The target was a YbgF trimerisation domain-containing protein: MASANYTLKYMLAVFILSPLFAAAHSAHDPVKEIHKKDQTIATRQSEFDQLQYSGQKIENLQDQITAMESKILMIRNLMASDYPHIKEKMSKYSFDYIKSVEESLAQLKNTLQQTDTLLNQ

The starting nanobody, numbered sequentially like the target, was: QLQLVESGGGLVQPGGSLRLSCEASGFTVSDKIMYWYRQAPGKQRELVAFILTLGFTDYADSVKGRFTISRDNAKNTVYLQMNSLRPEDTAIYYCVTDIRTGGGRTPYWGKGTPVTVSS

All structures and binding effects here were computed, and none was measured in a laboratory.

## Variant 1

F50→N + R105→S ranked lower than the starting design, our first parent sequence. The binder's F50, in CDR2, had rested on target L112, while R105, in CDR3, lay against target I58 and E59. Smaller polar residues probably covered less of both patches, but the variant could not be placed reliably.

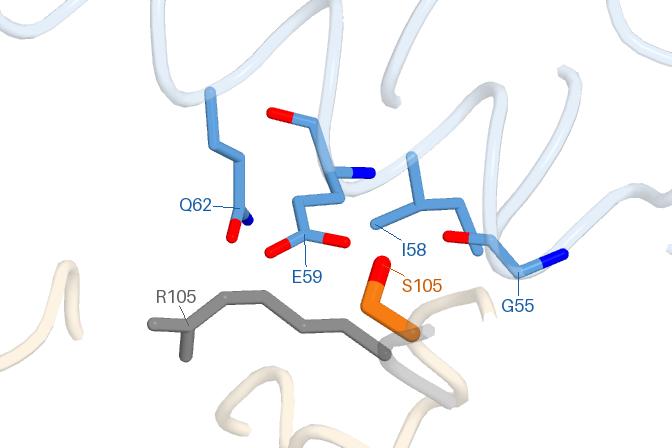
R105→S overlaid on the parent pose, with the old side chain gray, the new one orange, and target G55, I58, E59 and Q62 blue. In every panel, a dashed line is a polar contact in that particular model; the text goes by what most predictions agree on, which may be fewer bonds.

## Variant 2

F56→D + G103→T was expected to hurt. In the binder's CDR2, F56 had leaned on target E69, while G103 in CDR3 only grazed target G55 and Q56. The new pose was uncertain, though an aspartate beside a glutamate could cause repulsion.

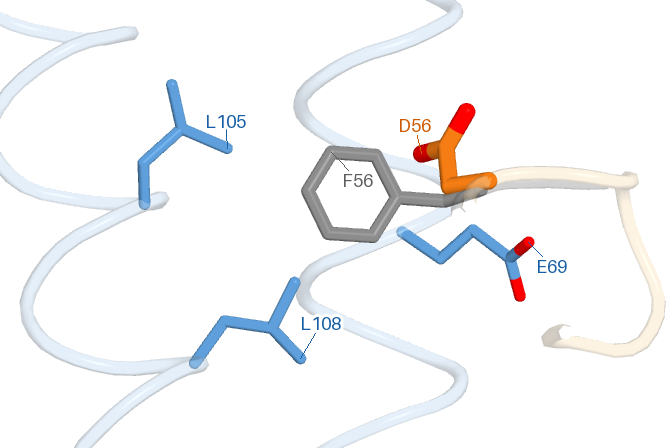
F56→D on the parent pose, near target E69, L105 and L108.

## Variant 3

With L52→Y + G55→Y, the nanobody was predicted to bind more weakly. Its L52 had nestled among target I65, E69 and L108, and its G55 backbone had hydrogen-bonded to that glutamate. Bulky rings may have crowded CDR2, although no dependable structure showed this.

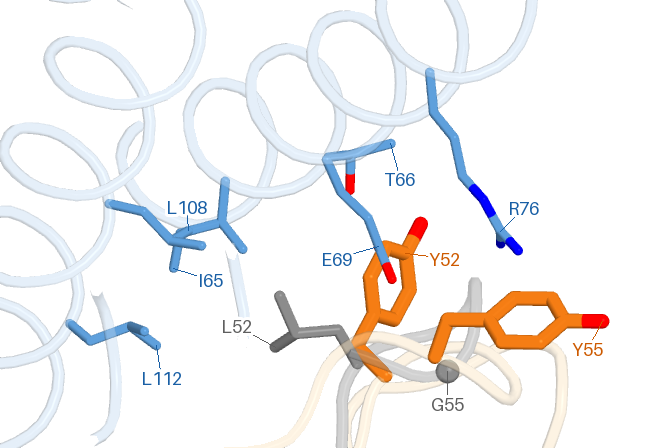
L52→Y + G55→Y on the parent pose, near target I65, E69 and L108.

## Variant 4

F56→L + R105→S + P107→D ranked below the parent sequence. Binder F56 had touched target E69, R105 target I58 and E59, and P107 target L119. The new contacts were unresolved, but a shorter residue at 105 or a charge facing leucine could have been costly.

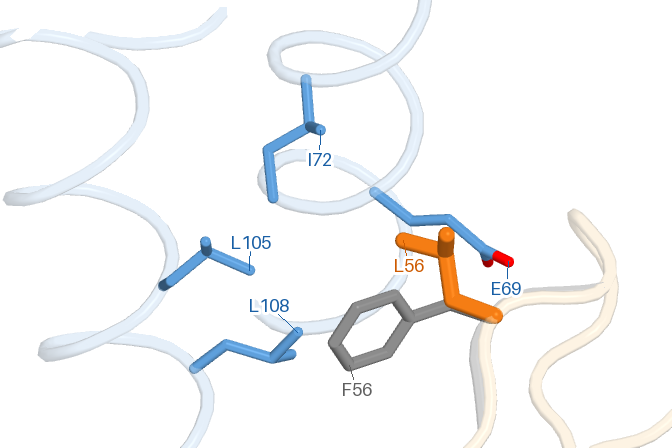
F56→L on the parent pose, near target E69, I72 and L108.

## Variant 5

Weaker binding was predicted for I33→N + L54→N + R105→K. Binder I33, in CDR1, had contacted target I65, and L54 had covered target E69. Asparagines offer less nonpolar surface, while lysine keeps arginine's charge. No clear pose emerged, and the effects could not be separated.

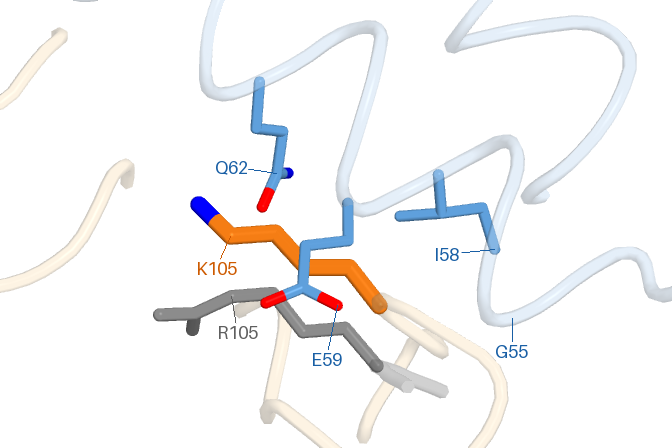
R105→K on the parent pose, near target I58, E59 and Q62.

## Variant 6

L52→I + L54→I + R105→E was expected to hurt. Both binder leucines had met target E69, and isoleucine branches closer to the backbone. The charge reversal also put an acid where arginine had faced target E59. Without a trustworthy pose, crowding and repulsion both remained possibilities.

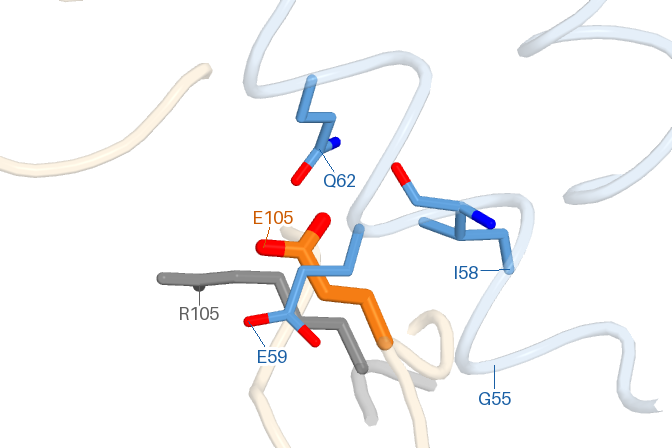
R105→E on the parent pose, near target I58 and E59.

## Variant 7

R105→T alone ranked lower. The arginine had made a backbone-to-backbone hydrogen bond with target G55 and stretched along target I58 and E59. Threonine's contacts were undetermined, but the isolated mutation suggested that this site favored a long side chain, perhaps a positive one.

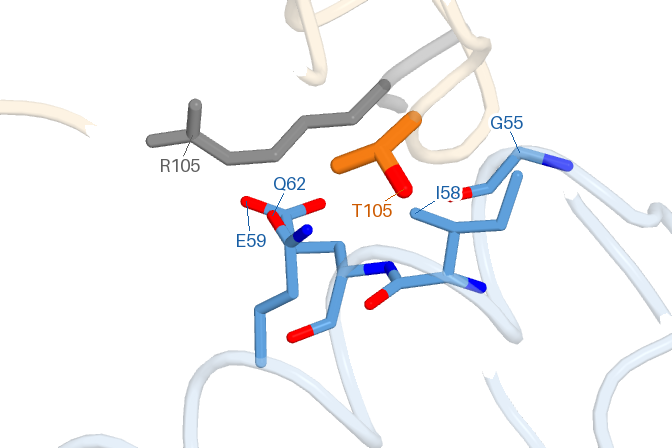
R105→T on the parent pose, near target G55, I58 and E59.

## Variant 8

Y35→F + F50→Y + L54→I was predicted to bind more weakly. Binder Y35, in CDR1, lost the hydroxyl suited to its hydrogen bond with target Q62. The other mutations altered residues facing target L112 and E69. The modelled complex was too uncertain to explain the result.

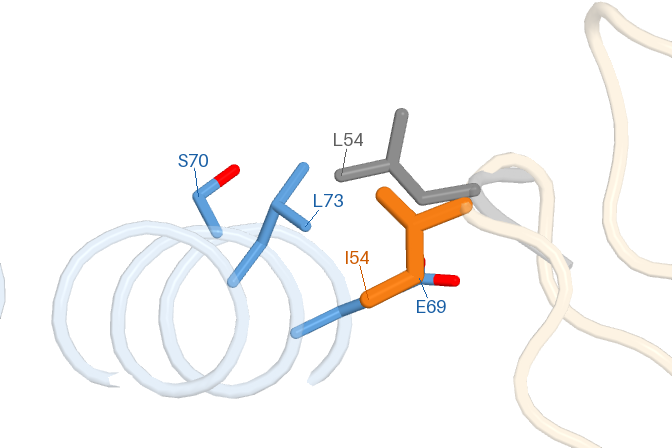
L54→I on the parent pose, near target E69, S70 and L73.

## Variant 9

L54→A + R100→S + P107→Y ranked lower. Serine could not keep binder R100's salt bridge to target E59, alanine offered target E69 less surface, and tyrosine replaced a rigid proline beside target L119. Any of these might have mattered, and the variant had no convincing placement.

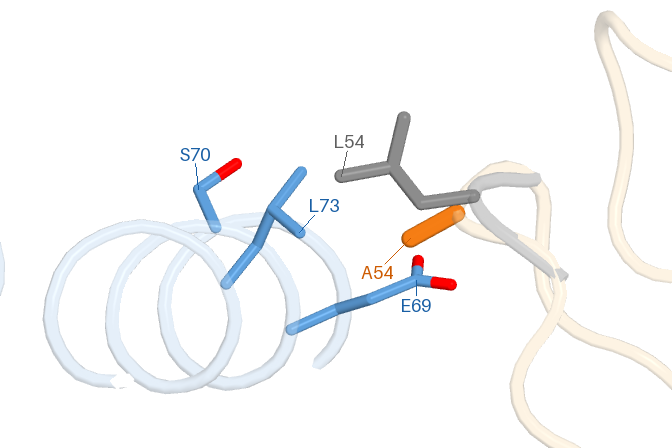
L54→A on the parent pose, near target E69, S70 and L73.

## Variant 10

The pair Y35→M + D98→H was expected to hurt. Binder Y35 and D98 had both hydrogen-bonded to target Q62, from CDR1 and CDR3 respectively. The replacements plausibly disturbed that polar cluster, though their own contacts could not be established.

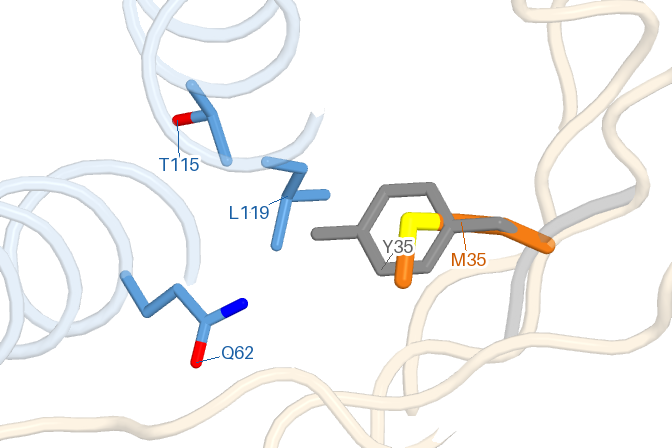
Y35→M on the parent pose, near target Q62, T115 and L119.

## Variant 11

For F56→Y + G104→I, the prediction was weaker binding. The binder's ring beside target E69 gained a hydroxyl, and a glycine that had brushed target G55, Q56 and E59 became bulky. CDR3 may have lost useful flexibility, but the pose was unreliable.

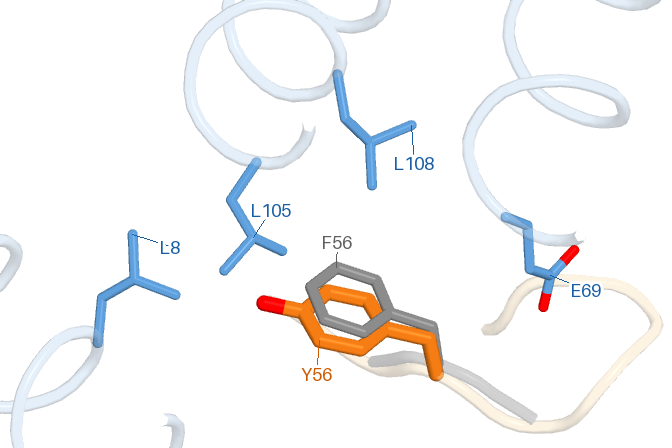
F56→Y on the parent pose, near target L8, E69, L105 and L108.

## Variant 12

On its own, L52→N ranked lower, so the starting design remained the parent sequence. The leucine had bridged target I65, E69 and L108. Asparagine's position was uncertain, but it is similar in size and polar, suggesting that this patch needed a hydrophobic partner.

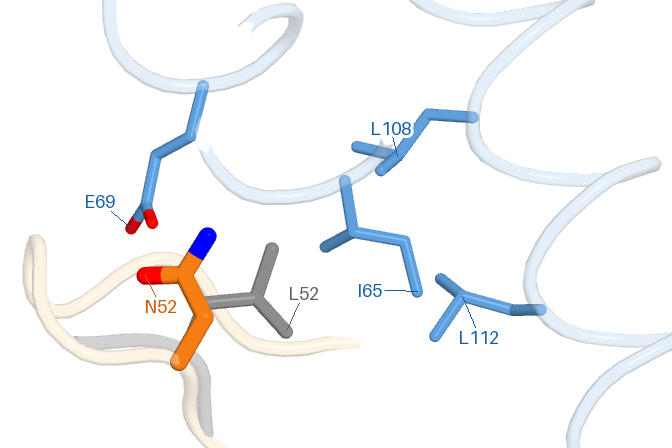
L52→N on the parent pose, near target I65, E69, L108 and L112.

## Variant 13

T53→V ranked far higher and became the parent sequence. In CDR2, threonine's side chain had hydrogen-bonded to target E69, whereas valine did so through its backbone. Neighboring binder L54 also gained contact with target L73. The loop may have settled better against the helix, though these modest changes did not fully explain so large a gain.

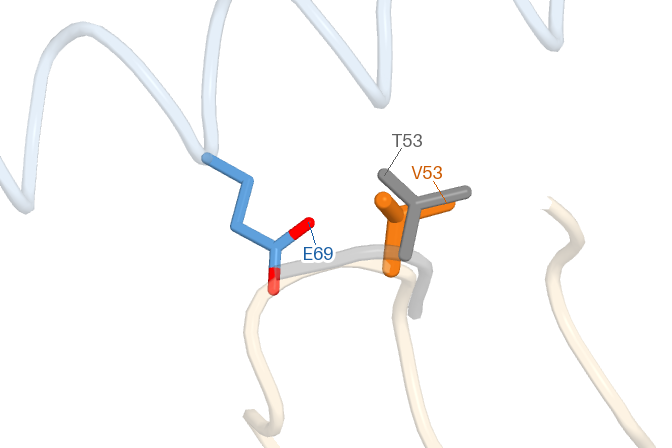
T53→V beside target E69.

## Variant 14

L54→Y + G103→L was predicted to bind far more weakly than the new parent sequence. Binder L54 had fitted against target E69, S70 and L73, while G103 had skimmed target Q56. Either larger residue might have been hard to accommodate, and no credible pose was found.

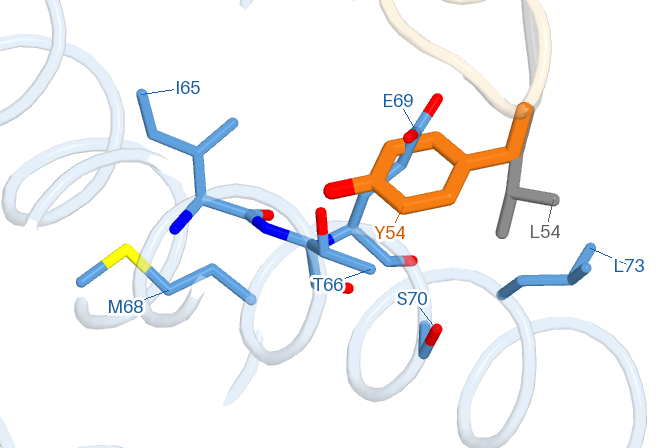
L54→Y on the parent pose, near target E69, S70 and L73.

## Variant 15

F50→Y + F56→L was expected to help and was carried forward. Binder Y50 stayed on target L112. L56 kept the backbone hydrogen bond and packing with target E69, but exchanged target L108 for I72 and L73, a nonpolar patch that may suit leucine. Each mutation had appeared in a lower-ranked combination, so those results had not ruled either out.

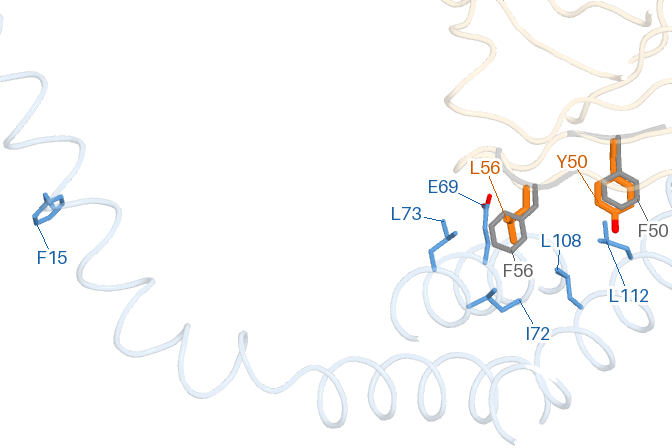
F50→Y + F56→L with target E69, I72, L73, L108 and L112.

## Variant 16

Y50→M + V53→T + D98→A was predicted to bind more tightly, and all three mutations were kept. Binder M50 still met target L112, and T53 bonded to target E69 through both side chain and backbone. Binder D98 had pressed against target I58 and Q62, which alanine scarcely reached.

Meanwhile, binder R105 gained salt bridges to target E59 and D63 and a hydrogen bond to target Q62. Removing the aspartate may have freed that arginine, but no mutation was isolated. Threonine's return suggested that how CDR2 sat mattered more than valine itself.

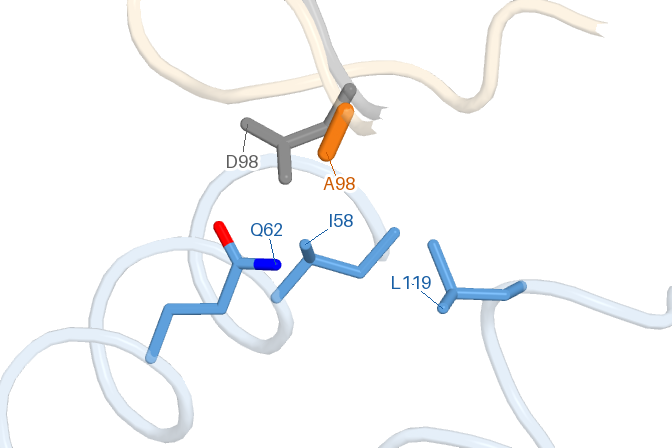
D98→A near target I58, Q62 and L119, with the old binder laid onto the new pose.

## What the predictions favored

Variant 16 was the best overall and ranked far higher than the start, differing from it by F50→M + F56→L + D98→A: QLQLVESGGGLVQPGGSLRLSCEASGFTVSDKIMYWYRQAPGKQRELVAMILTLGLTDYADSVKGRFTISRDNAKNTVYLQMNSLRPEDTAIYYCVTAIRTGGGRTPYWGKGTPVTVSS

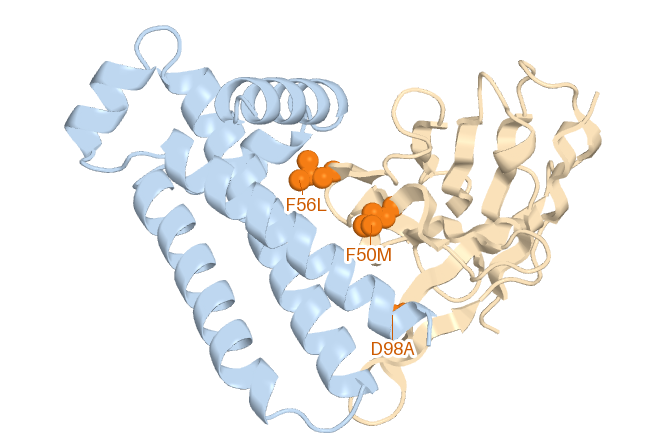
The final complex, with the target pale blue, the binder pale orange and the side chains changed from the start as orange spheres.

The predictions favored a largely hydrophobic CDR2 whose backbone, from 53 to 56, hydrogen-bonded to target E69. Binder L52 covered target I65 and L108, while L54 and L56 reached target L73. At binder position 50, phenylalanine, tyrosine and methionine all met target L112. At 53, valine was strongly favored as a lone mutation, although the best design carried threonine.

In CDR3, they favored arginines at 100 and 105 facing the target's acidic E59 and D63 patch, with a small alanine at 98 in the best combination. The remaining interface paired binder I33 and Y35 with target I65 and Q62, binder P107 with target L119, and framework Y37, R45 and L47 with target D116 and N120.

The clearest things to avoid were polar asparagine at binder position 52 and short threonine at 105. Acids facing the target's glutamates, larger residues in place of loop glycines, and replacements of binder Y35 or L54 also looked unfavorable, though they were only tried alongside other mutations.